# Mutating a minibinder against a lipocalin-like protein

The target was a lipocalin-like domain-containing protein from Nitratireductor sp.

Target sequence: MRPFAAIAIAVLGLGMSVSPASAAGDDPFETIRGKWRGSGTMSFTDGTKQRIACSSQYTGSASQLGLVIACKSSISEITLSARLSANGGNLLGTWEEKTYKAIGSVSGKATENKIRFYIGGYVLGTMTVNYNKSRQQVVISTKGIPLKDLTIAMKRQ

Starting minibinder: DEKIKKLKEKVEKYLKENGYKILFVMVMSKEVFFRVLDKDGELFDVLVPIDKPKFKMEPVKEE

Structure prediction before any mutation:
Amino acid sequence: MRPFAAIAIAVLGLGMSVSPASAAGDDPFETIRGKWRGSGTMSFTDGTKQRIACSSQYTGSASQLGLVIACKSSISEITLSARLSANGGNLLGTWEEKTYKAIGSVSGKATENKIRFYIGGYVLGTMTVNYNKSRQQVVISTKGIPLKDLTIAMKRQ
Amino acid sequence: DEKIKKLKEKVEKYLKENGYKILFVMVMSKEVFFRVLDKDGELFDVLVPIDKPKFKMEPVKEE
């Protein structure tokens, strides 16, 4: 005589997975993608200011952000690039300055019309981008170098 | 602007010839700022007055 131990417990659970709400919707970079042109002001810790002309381009997908920012004055030309992975509005990646080939880390947060970057490596700072379909404002703040801030206003090209 | 460009190039040449890697350069009204690495990976800041182009190197001590 064989004992059967049949455990047939059908647990009908109505388990609804609720994913955390995305801070920036399905494609947080849709509105910023493309080319931008404008100008800005560098403010230095010694109280002086300089005007610069800038352009930027944002590329990629909902899960990856590429950006290039190029700025020019009468005495220098600076090109910064970055590639970041995006997950639920959280950004992680690297940046490079093309003139001196300096590299560093970058992280950030993306919301509906705002991206905030945290810059690491040999220069520490933040970059805040506020934008809509036609306008972009970039504010860069740094620590431990003579730059106080950099404010750039751009229009879609 | 030509004076500042030539000063920047002269200081860059000096720093590279002495084994420093230039990471960041910033031109201010009276000075040019450089952040550099030495061969051991230590950070230094160099501040070069435009009108009297003799400079000091100081280690970066923060963070």
């Amino acid at each position: 005589m064989r004992p059967f131990a049949a455990i047939a417990i059908a647990v009908l659970g109505l388990g609804m997975s609720v994913s955390p709400a995305s801070a920036a919707g399905d494609d947080p970079f849709e509105t910023i993608r493309g080319k931008w042109r404008g100008s800005g002001t560098m403010s230095f810790t010694d109280g002086t200011k300089q005007r610069i002309a800038c352009s930027s381009q944002y590329t990629g997908s909902a899960s990856q952000l590429g950006l290039v920012i190029a700025c020019k004055s009468s005495i220098s030309e600076i090109t910064l690039s970055a590639r970041l992975s995006a997950n639920g509005g959280n950004l992680l990646g690297t940046w490079e300055e093309k003139t001196y080939k300096a590299i560093g880390s970058v992280s950030g947060k993306a919301t509906e019309n705002k991206i905030r970057f945290y810059i690491g490596g040999y220069v520490l700072g933040t970059m805040t981008v506020n934008y809509n379909k036609s306008r972009q404002q970039v504010v860069i703040s740094t620590k431990g170098i003579p730059l106080k801030d950099l404010t750039i206003a751009m229009k879609r090209q | 602007d030509e004076k500042i460009k030539k000063l920047k190039e002269k200081v860059e040449k000096y720093l590279k010839e002495n084994g420093y890697k230039i990471l960041f350069v910033m031109v201010m009204s009276k000075e040019v700022f450089f952040r550099v690495l030495d061969k051991d990976g230590e950070l230094f800041d160099v501040l070069v007055p435009i009108d009297k182009p003799k400079f000091k190197m100081e280690p970066v001590k923060e963070e």

Every structure and every effect on binding described here was computed, and none was measured.

## M28->A

We begin with M28->A, which was predicted to be harmless. In the starting design, our first parent, this methionine sat in the loop after the binder's first strand and lay against the target's F44 and P146. Alanine still reached F44 but lost P146, while the binder's neighboring S29 picked up a hydrogen bond to the target's T48. So the long side chain seemed dispensable, or perhaps the new bond made up for it. The parent stayed as it was.

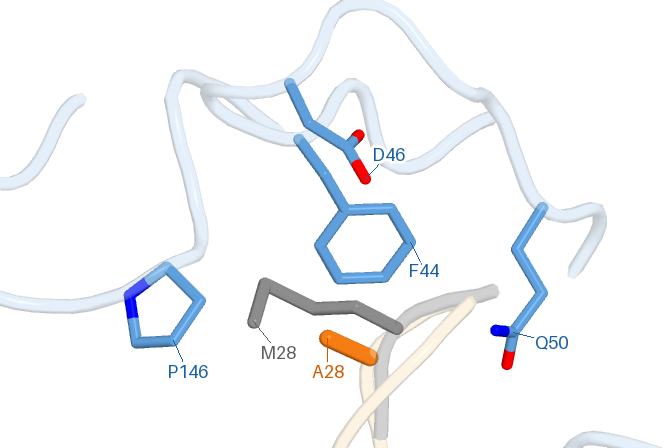
M28->A near the target's F44, D46, Q50 and P146, with the old side chain in gray, the new one in orange and target residues in blue. The close-ups each come from a single predicted structure, whose polar contacts are dashed; the description keeps to bonds found in a majority of the models.

## L23->I

With L23->I, predicted affinity was essentially unchanged. The leucine, on the binder's first strand, touched the target's A102 and Y122. Isoleucine, just as hydrophobic but branched closer to the backbone, kept only Y122. That suggested the A102 contact counted for little. Leucine was retained.

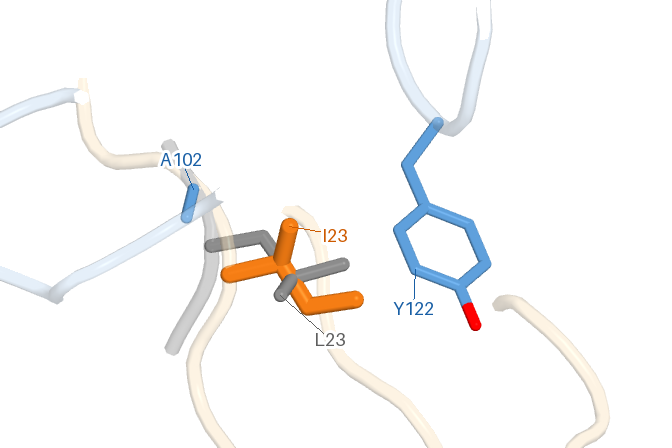
L23->I beside the target's A102 and Y122.

## E62->G

The E62->G variant was about as likely to bind as the parent, by the model. Here we were in the binder's C-terminal tail, where neither glutamate nor glycine made a lasting contact with the target. Removing the charge and loosening the backbone apparently mattered little, and the mutation was not kept.

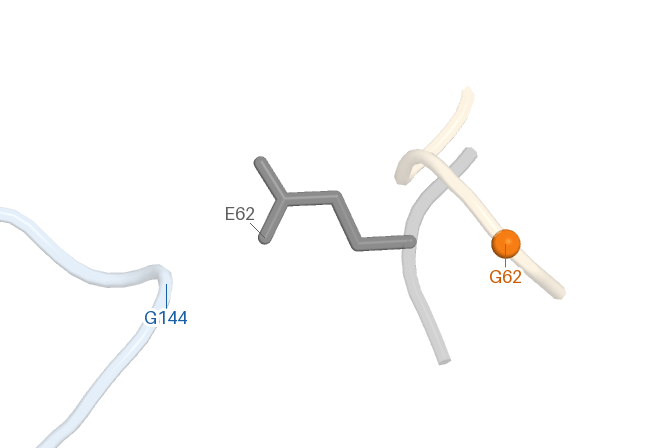
E62->G, with the target's G144.

## K54->E

Next came a charge reversal, K54->E, and it was predicted to be neutral. This binder loop position had no stable contact with the target in either form, so the new charge presumably had nothing close by to attract or repel. The parent was unchanged.

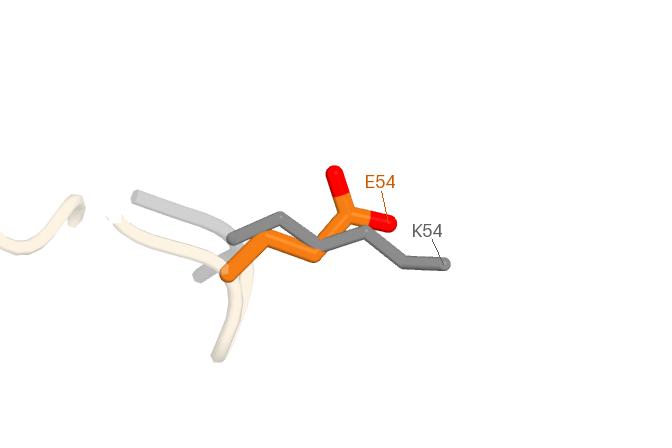
K54->E, with no target residue near enough to be drawn.

## M26->T/F33->W

The double mutation M26->T/F33->W was predicted to be harmful. Consider what these binder residues had been doing. M26, on the first strand, lay against the target's F44, I145, P146 and L147, and F33, on the second, shared I145 and P146. Together they covered a hydrophobic patch.

The variant could not be placed on the target with confidence, so we had no new contacts to read. Threonine may have been too short and polar, tryptophan too bulky, or both. The pair was dropped.

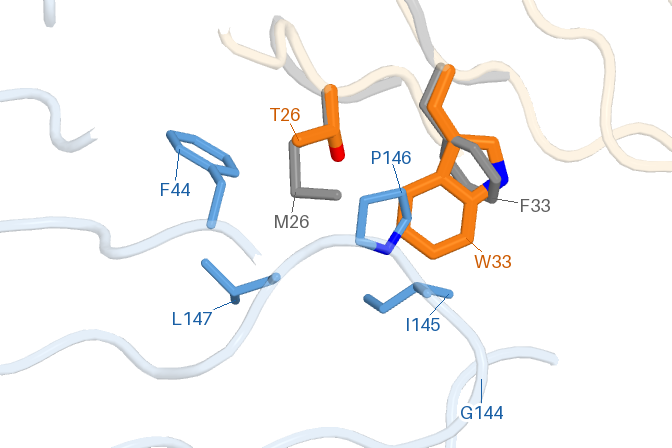
M26->T/F33->W laid onto the parent's pose, with the target's F44, G144, I145, P146 and L147.

## S29->P

Predicted affinity increased with S29->P. The serine, in the loop between the binder's first two strands, had only grazed the target's D46 and T48. Proline settled against F44 and T48, and the binder's K30 also came to rest on T48. There were losses too: the binder's L23 left the target's A102, and the backbone of binder V27 gave up a hydrogen bond to the target's Q50.

Why might that trade have paid? Proline offers a compact nonpolar ring to an aromatic neighbor, and it restricts the backbone, which may have held the loop in a useful shape. This variant became the parent.

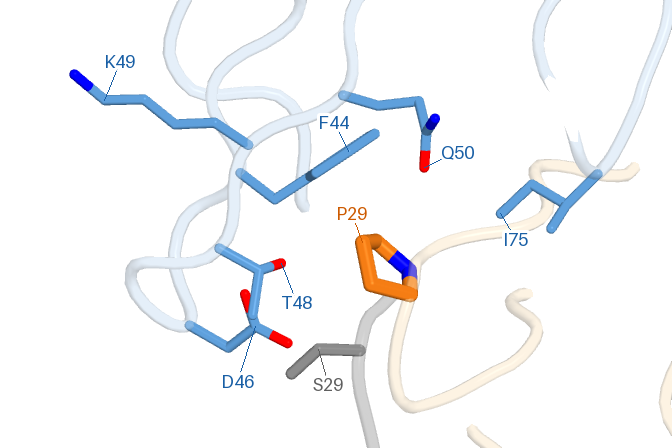
S29->P among the target's F44, D46, T48, K49, Q50 and I75.

## E31->N

On that background, E31->N was expected to be a stronger binder. The glutamate, on the binder's second strand, had put its negative charge close to another one, the target's D46. Asparagine is neutral, and its amide can donate a hydrogen bond. In the model it formed one with D46. The likely explanation was that a repulsion had turned into an attraction. N31 was carried forward along with P29.

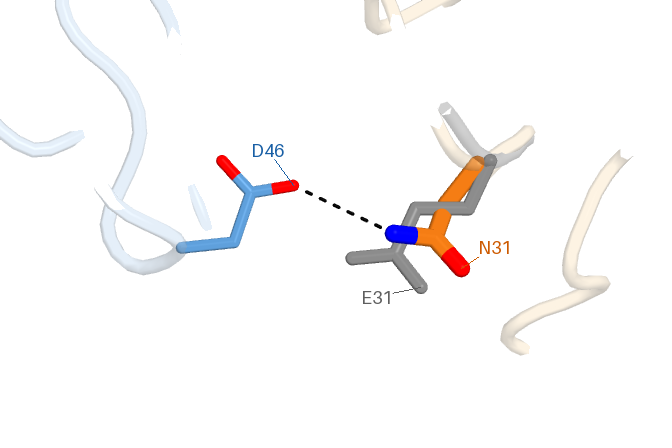
E31->N next to the target's D46.

## K30->F/R35->H

The K30->F/R35->H variant was far less likely to bind, by the model. In the parent, the binder's loop residue K30 leaned on the target's T48, while R35, on the binder's second strand, hydrogen-bonded to the backbone of the target's Y122 and G144.

No reliable arrangement of the complex emerged for the variant. Histidine is shorter than arginine and mostly uncharged, so it may have failed to bridge those backbone groups. But phenylalanine arrived at the same time, and we could not divide the blame. Both mutations were discarded.

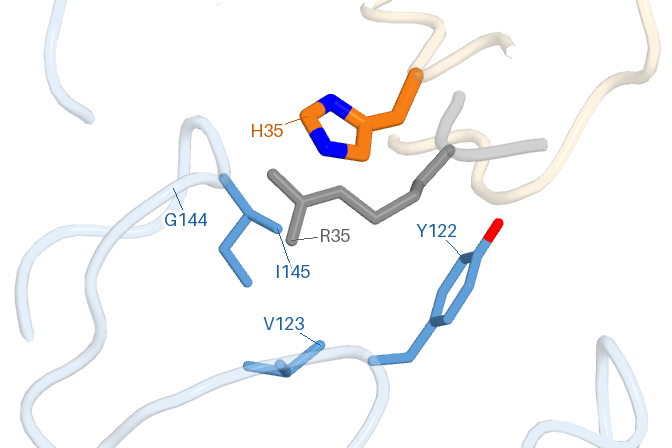
R35->H, with the target's Y122, V123, G144 and I145.

## L23->I

L23->I came up again, now on the parent carrying P29 and N31, and predicted affinity held steady. This time the binder's leucine touched only the target's Y122 to begin with, and isoleucine did the same. Either side chain seemed an adequate partner for the tyrosine, and leucine stayed.

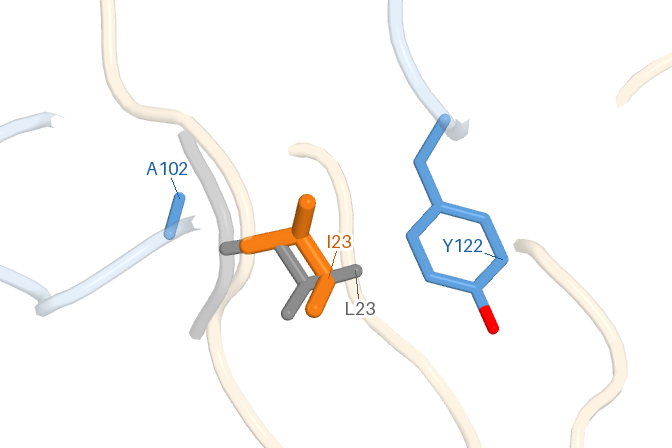
L23->I with the target's A102 and Y122.

## M28->Y/N31->H

With M28->Y/N31->H, predicted affinity decreased. You would not have guessed it from the contacts. Tyrosine in the binder's loop kept methionine's hold on the target's F44 and P146 and also reached D46, while histidine at binder position 31 still hydrogen-bonded to D46. Two rings may have crowded that aspartate, but the contacts did not explain the result or single out either mutation. The parent was kept.

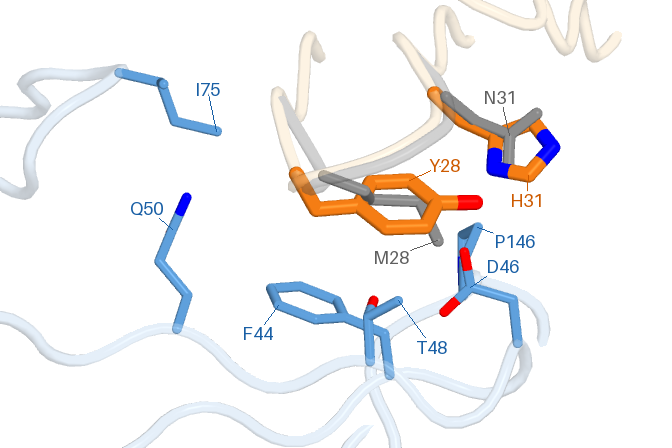
M28->Y/N31->H near the target's F44, D46, T48, Q50, I75 and P146.

## V27->F

V27->F was predicted to be harmless. At the end of the binder's first strand, valine rested on the target's I75 and S76, and the much larger phenylalanine met those same residues. Over on the binder's helix, K8 gained a hydrogen bond to the target's Y100, while E12 stopped packing against it. The site seemed to have room for a ring without rewarding it, and the mutation was not adopted.

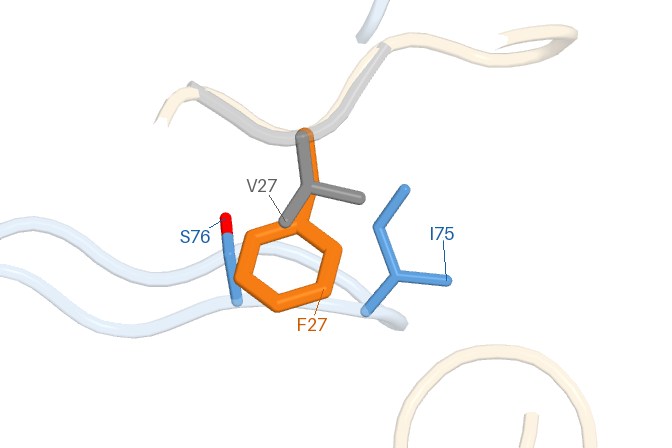
V27->F against the target's I75 and S76.

## M26->S

The single mutation M26->S gave what was expected to be a much weaker binder. In this parent, the methionine reached from the first strand to the target's M42, F44, P146 and L147. Serine scarcely brushed F44. The adjoining binder loop suffered as well, with P29 losing the target's F44 and K30 losing T48.

The binder's helix end did make new contacts, D1 with the target's S74 and I75 and K5 with the S74 backbone, but they evidently fell short of compensating. Think back to the variant with threonine at this position. Both results fit the idea that this patch needs a long hydrophobic side chain, and here the mutation stood alone. Methionine remained.

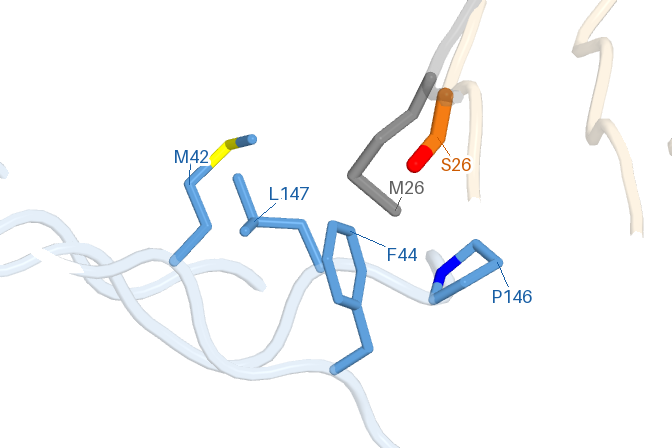
M26->S facing the target's M42, F44, P146 and L147.

## R35->M

R35->M was less likely to bind than the parent, by the model. Methionine on the binder's second strand could lie against the target's Y122 and V123, but it could not replace arginine's hydrogen bonds to the backbone of Y122 and G144. The binder's F24 also lost touch with the target's V123.

Exposed backbone carbonyls are good partners for arginine's long reach and hydrogen-bond donors, and nonpolar contact was apparently a poor substitute. That reading also fit the earlier variant containing histidine here. Arginine was retained.

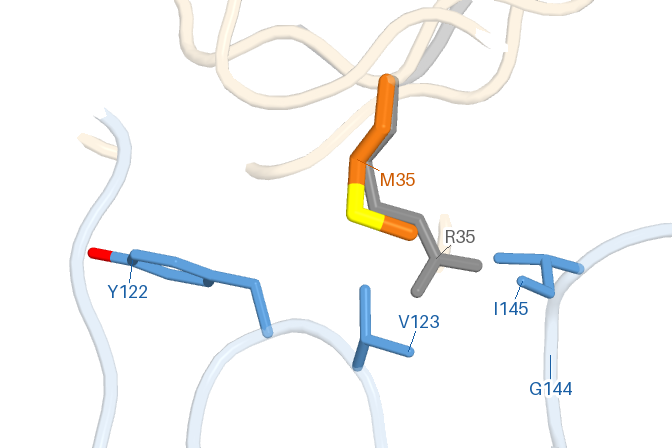
R35->M beside the target's Y122, V123, G144 and I145.

## K30->L

For K30->L, predicted affinity barely moved. Lysine and leucine in this binder loop both rested on the target's T48, which suggested that the contact used lysine's carbon chain and had little need of its charge. It also made R35->H the more plausible culprit in K30->F/R35->H, although leucine is not phenylalanine. The parent kept its lysine.

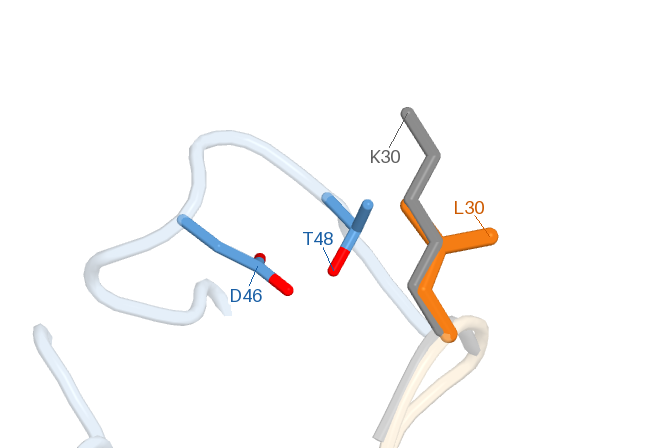
K30->L near the target's D46 and T48.

## I22->P/V27->P

I22->P/V27->P put a proline toward each end of the binder's first strand and was predicted to be helpful. Each kept its predecessor's partners on the target: Y100 for position 22, and I75 and S76 for position 27. The addition came on the binder's helix, where K5 now packed against the target's I75.

Those contacts gave only a thin explanation. Prolines often disrupt strands, but near the ends they may have steadied a shape that suited the target. Neither was tested alone, so the credit belonged to the pair. This variant became the parent.

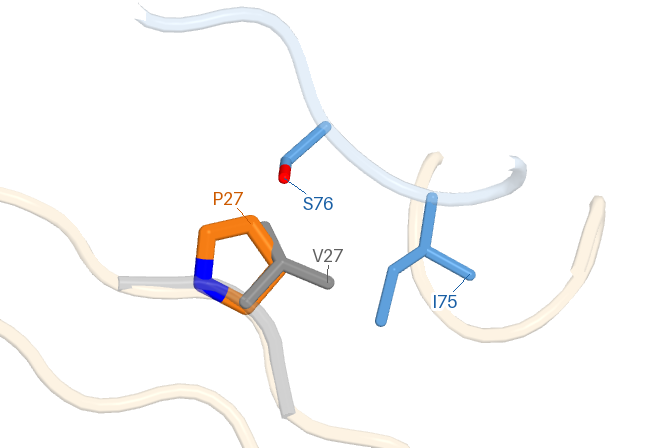
V27->P with the target's I75 and S76.

## L43->M

The L43->M variant was expected to be neither a stronger nor a weaker binder. This leucine, on the binder's third strand, had touched the target's Y122 in the starting design but no longer did so consistently. Methionine restored that contact, perhaps to little effect because the binder's L23 and F24 already covered the tyrosine. It was not carried forward.

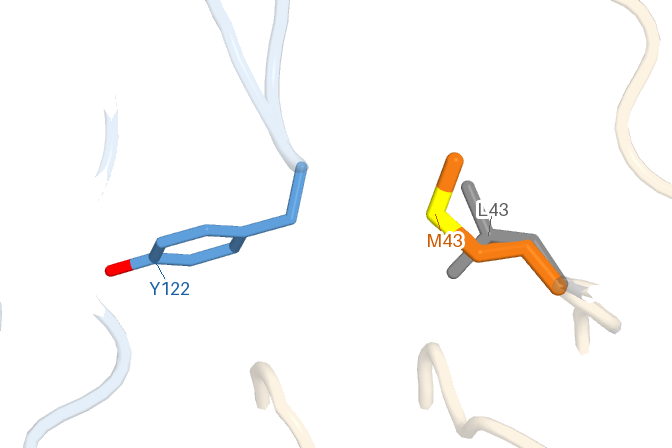
L43->M near the target's Y122.

## P29->L

P29->L was predicted to be harmful. Leucine in the binder's loop kept the target's T48 but lost F44, and the binder's M26 slipped off the target's M42. A backbone hydrogen bond appeared between the binder's P27 and the target's Q50, yet seemingly did not cover the cost.

So hydrophobicity alone was not enough here. Both serine and leucine lacked the F44 contact, which suggested that proline's ring shape or its rigidity mattered. Proline stayed.

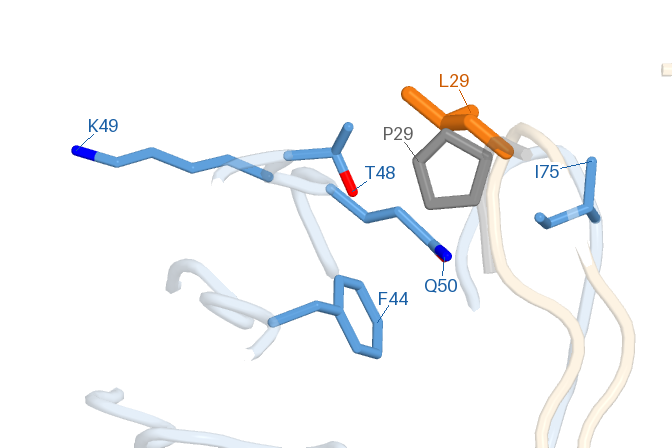
P29->L among the target's F44, T48, K49, Q50 and I75.

## The resulting design

The best design overall carried I22->P/V27->P/S29->P/E31->N. It was expected to be a much stronger binder than the starting design, and its interface was modelled with confidence.

Final sequence: DEKIKKLKEKVEKYLKENGYKPLFVMPMPKNVFFRVLDKDGELFDVLVPIDKPKFKMEPVKEE

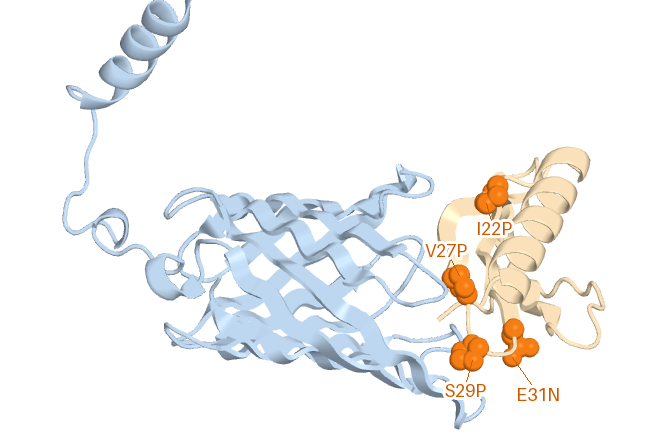
The whole final complex, with the target in pale blue, the binder in pale orange and the side chains that differ from the start as orange spheres.

## What this target wants

The predictions favored, above all, covering the target's hydrophobic patch of M42, F44, P146 and L147 with a long nonpolar side chain, methionine at binder position 26. Beside it, the binder's F33 lay on the target's I145 and P146, though it was never varied alone.

They also favored two polar partners: arginine at binder position 35 for the backbone of the target's Y122 and G144, and a neutral donor, asparagine, at position 31 for the target's D46. Proline was preferred at binder position 29, against the target's F44 and T48, and as a pair at positions 22 and 27, against the target's Y100 and its I75 and S76. Binder positions 23, 28, 30, 43, 54 and 62 each tolerated a single substitution without predicted gain.

What the predictions advised against was a small polar residue at position 26, giving up arginine's hydrogen bonds, an acid facing the target's D46, and tyrosine and histidine together at positions 28 and 31. Extra contact alone was no guarantee of higher predicted affinity.